Mutating a nanobody against streptomycin 3''-adenylyltransferase

The target is streptomycin 3''-adenylyltransferase, possibly just one domain of it: MGDERNVLLTLARMWRTLVTGEFVSKDVAADWAAARLPAIQAAVLADARETYLRGGEEDWRNRQQELQLTVSSLHDCVLMNL

The starting binder is a nanobody, numbered sequentially rather than by an antibody scheme: QVQLQESGGGSVQPGGSLTLSCAASGYTFSIYSIGWFRQAPGKENEGVAAIAISSGFATYADSVKGRFTISRDNAKDTVYLRMNSLKPEDTAIYYCASKDKRYLLRGRFDYWGQGTQVTVSS

This is the structural model for those sequences.
């Protein structure tokens, strides 16, 4: 199943934790990470944060490329800080 | 398949500078990002910096921020790591590695170079 929101938010929290040493909520980590990403990827992460806070589901069917690029950027950021 | 060749390693004194190059060949169209990694004797391989080839988005390990700059020259299929203010703890074998845009969700770099030695000592 596409659990894309959880992947995005978990990677953002991993990155924040590795850089700052503080474990924060997924929405706080998403804000922190979005400020450090290119605009389109920041918007993907902001949308994931919004649905996390409000509930419901996002429709990623027409945004698969944006999603994959955002995940890969977050993963590179995590890898560089392990 | 992609092949990567590092160059530019050497010995410098503390405070010195080096620029490493990572020349890519083969099916370079497929490259999403190139990262630099390093391994010091007795230590785990660690990430240093990565750059997304199309966008130029770069990310750095905290230990090198402000001292190292990663850049790209897409016309030459080459990525550079400019290392300034070098310290003895930067001594390591430096590897470049590429992430294939067809496998972005694997969470790892697919092709690796042979490494180039950087030594920082007085």

All structures and outcomes here are computed, not measured, with effects on binding inferred from models of the complex and how their interfaces score.

The first design carries R108K in the binder's CDR3, and predicted affinity is essentially unchanged. Neither arginine nor lysine makes a lasting contact with the target. Exchanging one long, positive side chain for another at such a position gives the interface little to respond to. The starting design remains the parent sequence, the best so far and the one on which the next mutation is made.

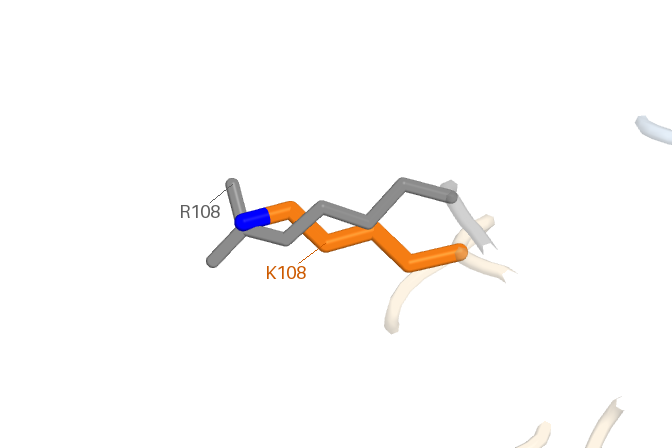
R108K is shown with the old side chain in gray and the new in orange; target residues, blue in these close-ups, are too distant to appear here. Throughout, dashed lines are the polar contacts of just the one model drawn; a bond that most other predictions lack is treated as absent in the text.

With F57L in CDR2, the modelled interaction gets weaker. The phenylalanine ring lies against the target's loop residues L37 and P38 and its helical residues S73 and C77, whereas leucine reaches only P38. Leucine is hydrophobic too, but it probably lacks the broad, flat face needed to span loop and helix. A new hydrogen bond from binder K99 to target H75 does not make up the difference, and F57 stays.

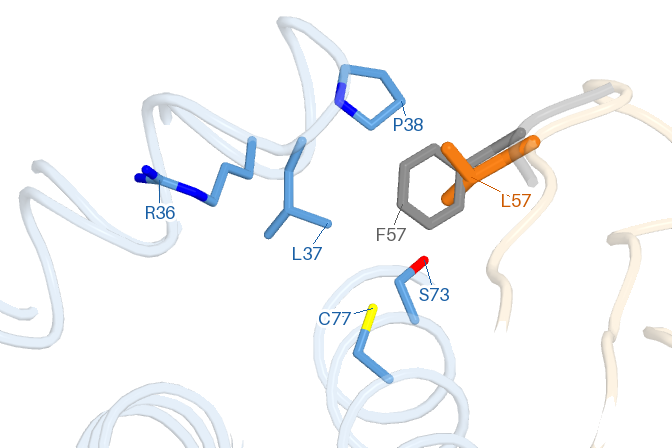
F57L is shown with target residues R36, L37, P38, S73 and C77.

G107A, in CDR3, leaves the score about where it was. Glycine only grazes the target's H75 and L79, while the added methyl group of alanine rests against H75. There is evidently room for it, but so small a contact brings no clear predicted benefit. The parent sequence keeps its glycine.

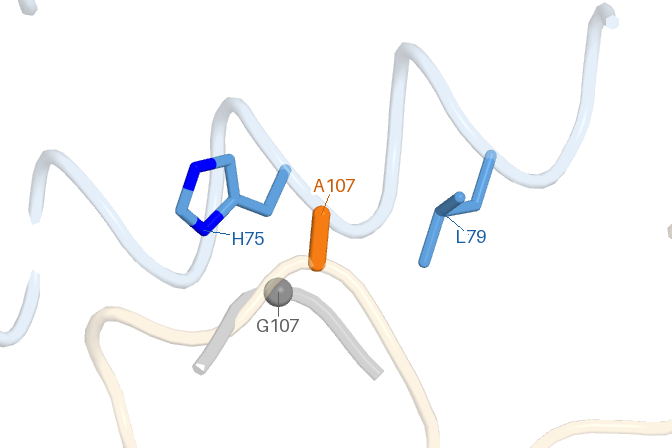
G107A is shown beside target residues H75 and L79.

The next design introduces L105W, also in CDR3, and predicted affinity rises. Leucine touches V71 of the target. Tryptophan keeps that contact and extends to L67, Q68 and the N-terminal M1. The likely reason for the gain is that the large indole ring covers a partly hydrophobic surface that leucine leaves exposed. This design becomes the parent sequence.

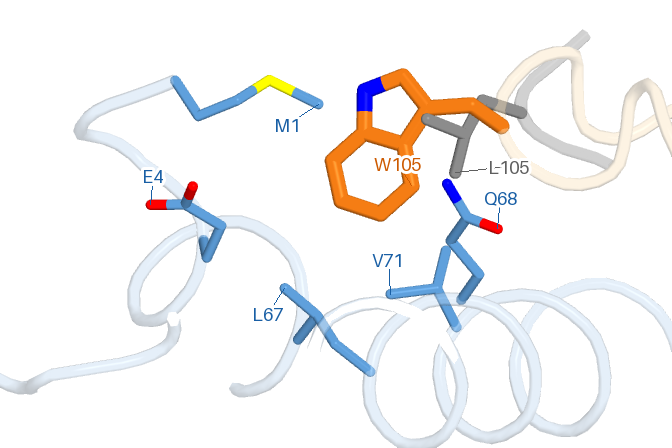
L105W is shown with target residues M1, E4, L67, Q68 and V71.

S33A in CDR1 makes a design that is far inferior by the score. In the parent sequence, the serine hydroxyl forms a hydrogen bond with target D76. Alanine lacks only that hydroxyl, yet the model can no longer place the binder reliably. This suggests that the bond matters a great deal, as is plausible when a carboxylate enclosed in an interface needs polar partners to replace water. S33 is retained.

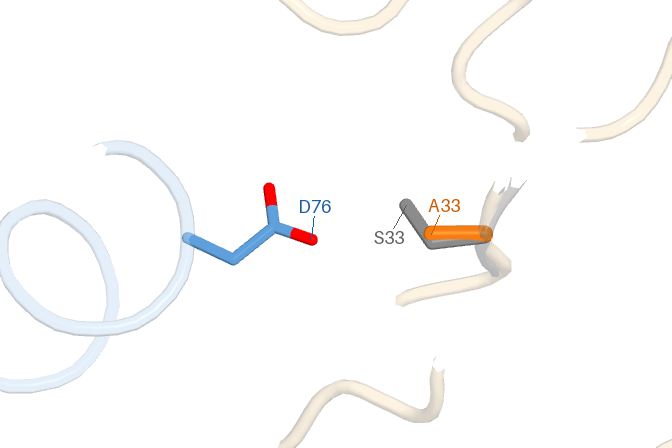
S33A, laid onto the parent's pose, is shown with target D76.

When T59E is made in CDR2, predicted affinity falls sharply. Threonine sits against D76, C77 and M80 of the target, but the variant has no dependable binding orientation from which to read new contacts. Glutamate would put a longer, negative side chain next to D76, so charge repulsion and crowding are both reasonable suspects. The mutation is dropped.

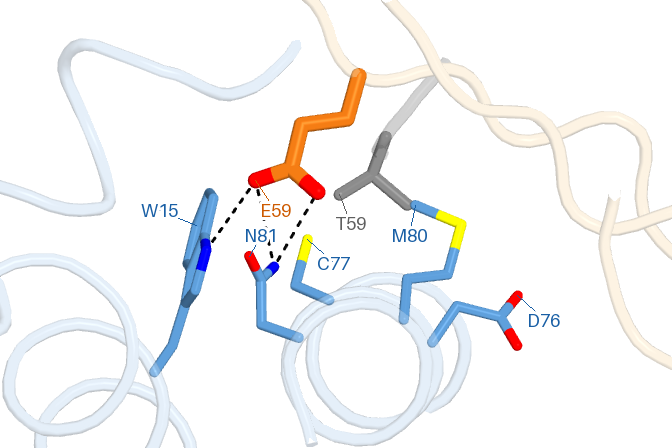
T59E is shown with target residues W15, D76, C77, M80 and N81.

F57I makes the modelled interaction much weaker. The ring that bridges the target's L37, P38, S73 and C77 is again removed, and this time the placement of the whole binder becomes uncertain. Isoleucine branches close to the backbone, which may make it a more awkward fit than leucine. Together, these substitutions suggest that position 57 needs the size and shape of the ring as well as its hydrophobicity, so the parent sequence is unchanged.

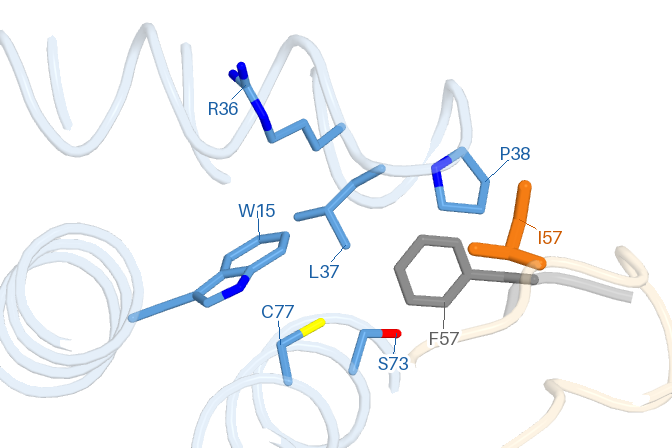
F57I is shown with target residues W15, R36, L37, P38, S73 and C77.

The S33L design is far inferior by the score, and no trustworthy complex emerges for it. Like alanine, leucine cannot make serine's hydrogen bond to target D76, and it also brings nonpolar bulk up to a charged group. Since a smaller and a larger side chain both fare badly, the missing hydroxyl is the simplest shared explanation. Serine stays.

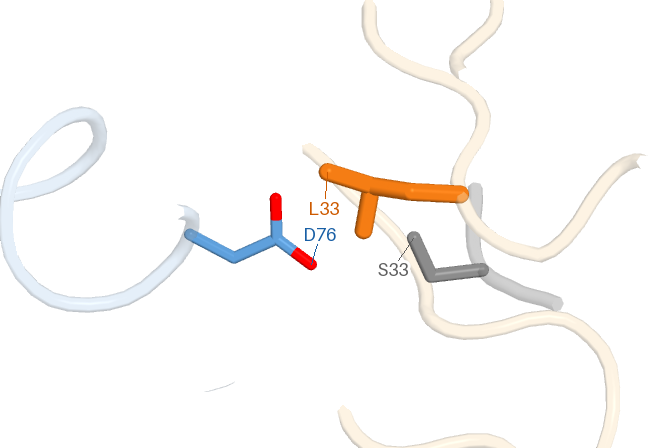
S33L is shown next to target D76.

With A50F in CDR2, there is a steep fall in predicted affinity. The alanine methyl group fits against the target's D76 and M80, while the model finds no convincing arrangement for the variant. Phenylalanine might seem a good partner for methionine, but where a methyl group already reaches the target, a ring probably has no room. A50 is kept.

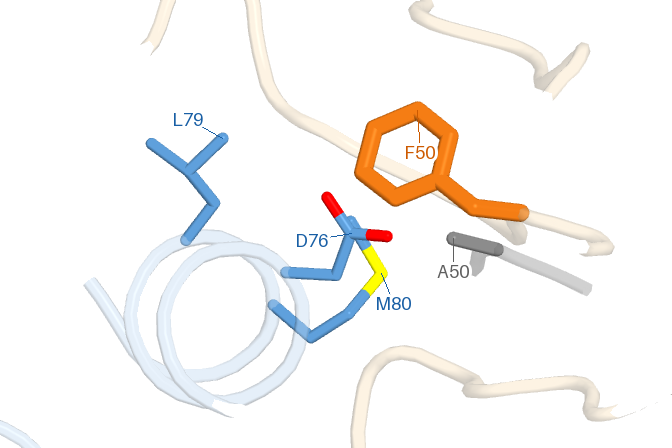
A50F is shown with target residues D76, L79 and M80.

Y32G in CDR1 and S55F in CDR2 are made together, and the modelled interaction gets far weaker. In the parent sequence, Y32 lies against target L69 and S72 and forms hydrogen bonds to S73 and the backbone of L69; S55 has no persistent contact. The double mutant cannot be positioned with confidence. Glycine gives up the side chain and may loosen the loop, while phenylalanine adds bulk that may not fit. Their effects cannot be separated, and neither is carried forward.

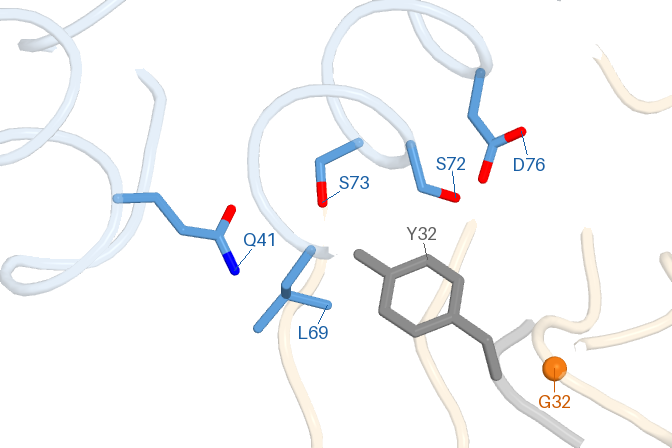
Y32G is shown with target residues Q41, L69, S72, S73 and D76.

Combining A50S in CDR2 with F109R in CDR3 gives a design far inferior by the score. Binder A50 touches target D76 and M80, and binder F109 touches D76 and L79; with both replaced, the binding geometry is unresolved. Each mutation puts a polar group against a partly hydrophobic surface, which could be costly even though arginine might in principle pair with D76. Either or both may be responsible, and the parent sequence stands.

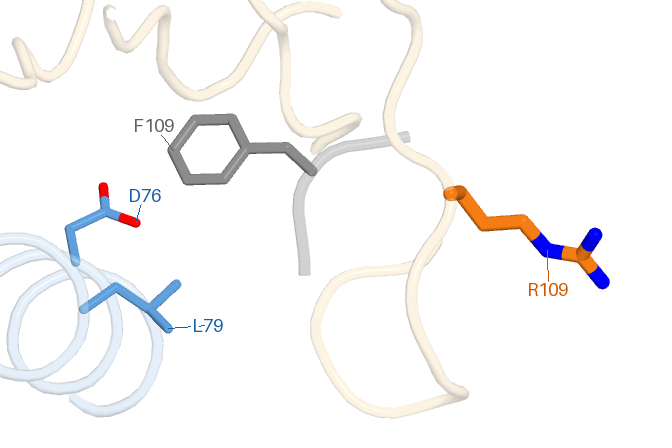
F109R, laid onto the parent's pose, is shown with target residues D76 and L79.

Predicted affinity falls with L104M in CDR3. Leucine contacts Q68 and S72 on the target, and methionine keeps these while also reaching L69. The contacts therefore do not explain the result, a reminder that touching more of the target need not improve a design. The mutation is not kept.

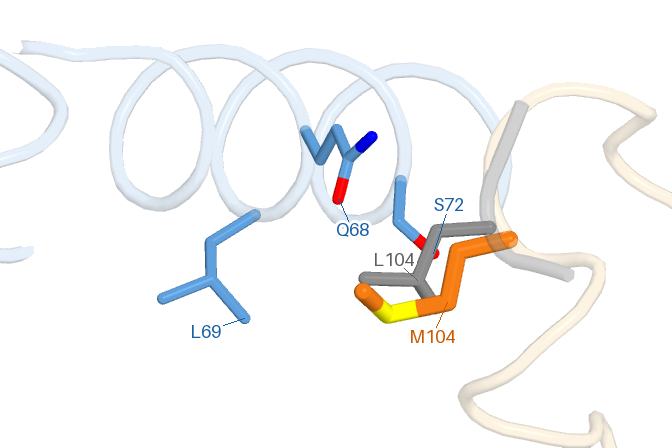
L104M is shown with target residues Q68, L69 and S72.

The design pairing Y32D in CDR1 with R106N in CDR3 is superior by the score. Aspartate gives up tyrosine's contacts with target L69 and S73, forms a hydrogen bond to S72, and places its negative charge near that of D76. At position 106, arginine has no stable contact, and asparagine just brushes target H75. These mixed changes do not readily explain the gain, and neither mutation can be credited alone. They do show that tyrosine at 32 is dispensable in this combination. Both mutations join W105 in the new parent sequence.

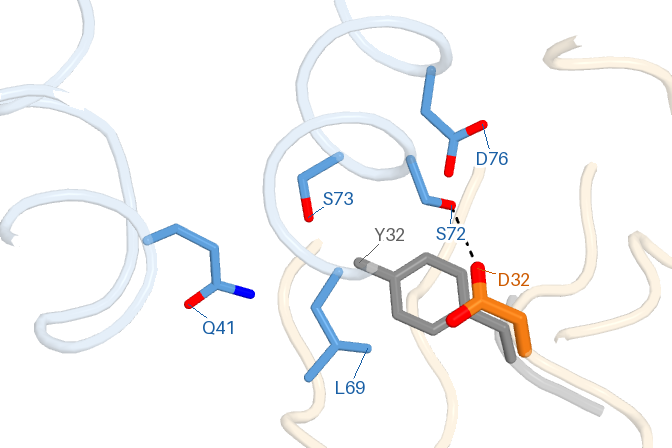
Y32D is shown with target residues Q41, L69, S72, S73 and D76.

T59R makes the modelled interaction weaker. Arginine keeps threonine's contacts with target D76 and C77 and adds a salt bridge to D76, but loses M80. Elsewhere, binder D62 gains a backbone hydrogen bond with target N81, and binder D32 is no longer close to D76, both apparently helpful. However, the hydrogen bond from binder S33 to D76 disappears. Given how the S33 mutants fare, arginine may be disrupting a better arrangement around this aspartate. Threonine, more compact than either arginine or glutamate, stays.

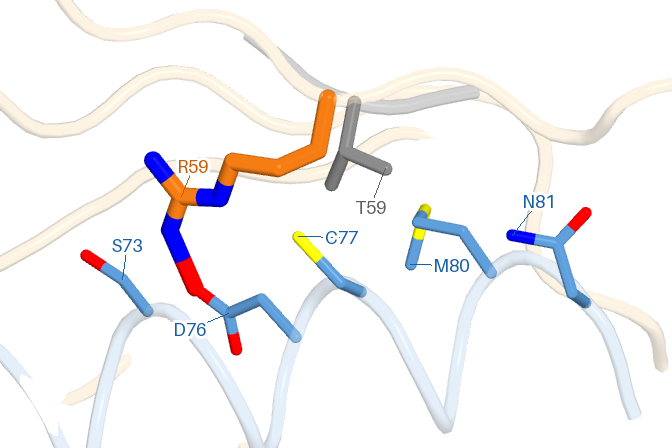
T59R is shown with target residues S73, D76, C77, M80 and N81.

With L104R, predicted affinity rises sharply. Arginine keeps leucine's contacts with target Q68 and S72 and adds L69. Methionine reaches the same residues without benefit, so that addition cannot be the whole reason. A long side chain with a charged tip may suit this largely polar stretch of helix, although no salt bridge is seen. The binder may also settle differently, since its D62 gains a backbone hydrogen bond with target N81 and its F109 gains contact with target D76. This design becomes the parent sequence.

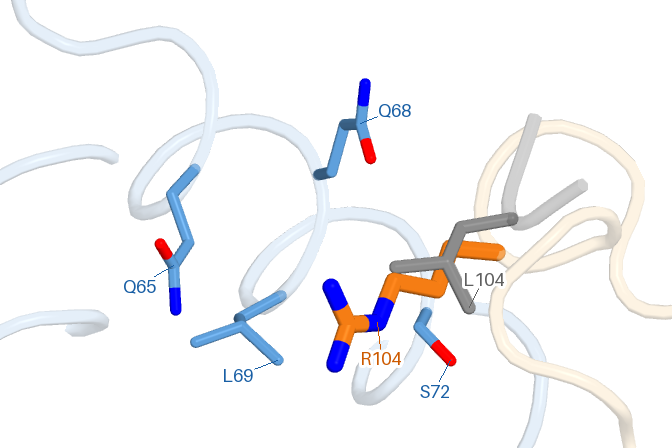
L104R is shown with target residues Q65, Q68, L69 and S72.

S54L in CDR2 makes no appreciable difference to predicted affinity. Serine skims the target's L69, and leucine skims both Q65 and L69. The position seems to lie at the rim of the interface, where a larger side chain is tolerated but buries little surface. The parent sequence keeps S54.

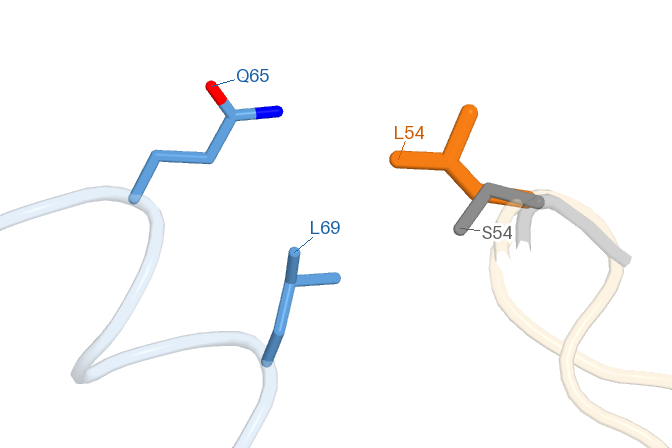
S54L is shown near target residues Q65 and L69.

The R104H design is inferior by the score. Histidine still touches target Q68 and S72 but no longer L69, and the contacts from binder D62 to N81 and binder F109 to D76 that arrived with arginine are lost. Histidine is polar, but shorter and mostly uncharged at neutral pH. Taken with leucine and methionine, it suggests that length and positive charge together are what suit this position. R104 is retained.

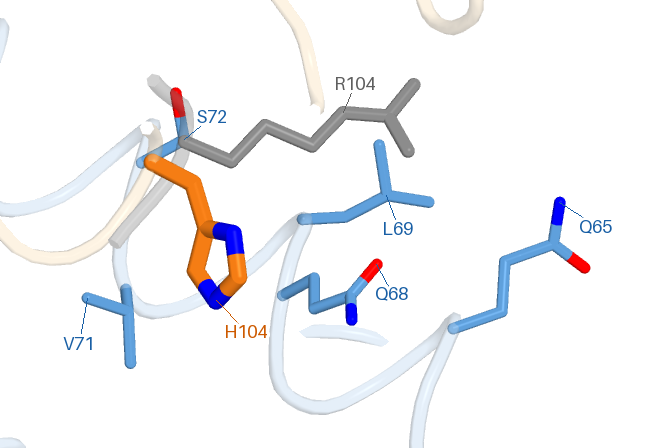
R104H is shown with target residues Q65, Q68, L69, V71 and S72.

A50H brings a large fall in predicted affinity. Alanine's close fit against target D76 and M80 gives way to a complex that cannot be modelled reliably. Histidine is polar and phenylalanine is not, yet both fare badly here, which points to size as the likely problem. A50 stays.

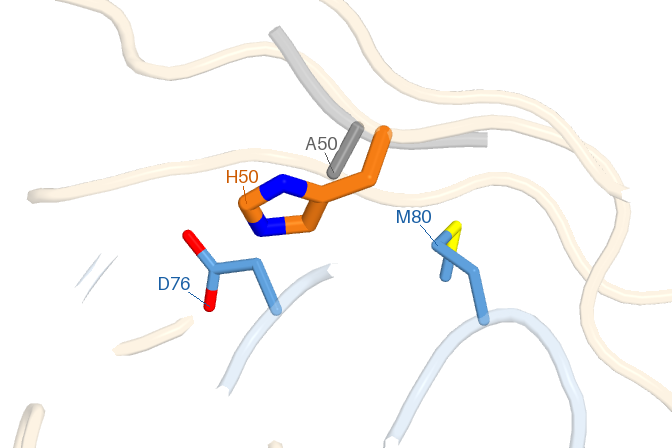
A50H is shown with target residues D76 and M80.

The best design overall carries Y32D, L104R, L105W and R106N. It is far superior to the starting design by the score, and its interface is predicted with confidence. Its sequence is: QVQLQESGGGSVQPGGSLTLSCAASGYTFSIDSIGWFRQAPGKENEGVAAIAISSGFATYADSVKGRFTISRDNAKDTVYLRMNSLKPEDTAIYYCASKDKRYRWNGRFDYWGQGTQVTVSS

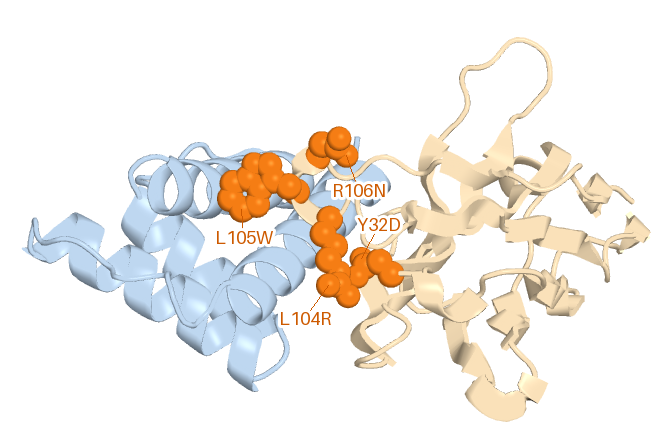
The final complex is shown with the target in pale blue, the binder in pale orange, and the side chains that differ from the start as orange spheres.

For this target, the predictions favor a binder that lies along the helical stretch from L67 to N81 and gives D76 well-placed polar partners. Binder S33 supplies a hydrogen bond to that aspartate and K99 a salt bridge, while K99 and D32 both bond to target S72. Close by, the models prefer small side chains: alanine at 50, against D76 and M80, and threonine at 59, against D76 and C77.

Around this polar centre, the predictions favor aromatic side chains. Binder F57 spans target L37, P38, S73 and C77, and W105 covers E4, V7, L67 and V71 in the final model, with a backbone hydrogen bond to H75. Binder F37 and F109 meet the target around L79 and M80, and Y60 and D62 make backbone hydrogen bonds with N81, although none of these residues is tested alone. At 104, facing target Q68, L69 and S72, arginine is preferred over leucine, methionine and histidine.

The predictions argue against removing the hydroxyl at 33, replacing the ring at 57 with an aliphatic side chain, putting a ring at 50, or placing a long side chain of either charge at 59. The substitutions tried at 54, 107 and 108, which have little or no contact with the target, make little difference to predicted affinity.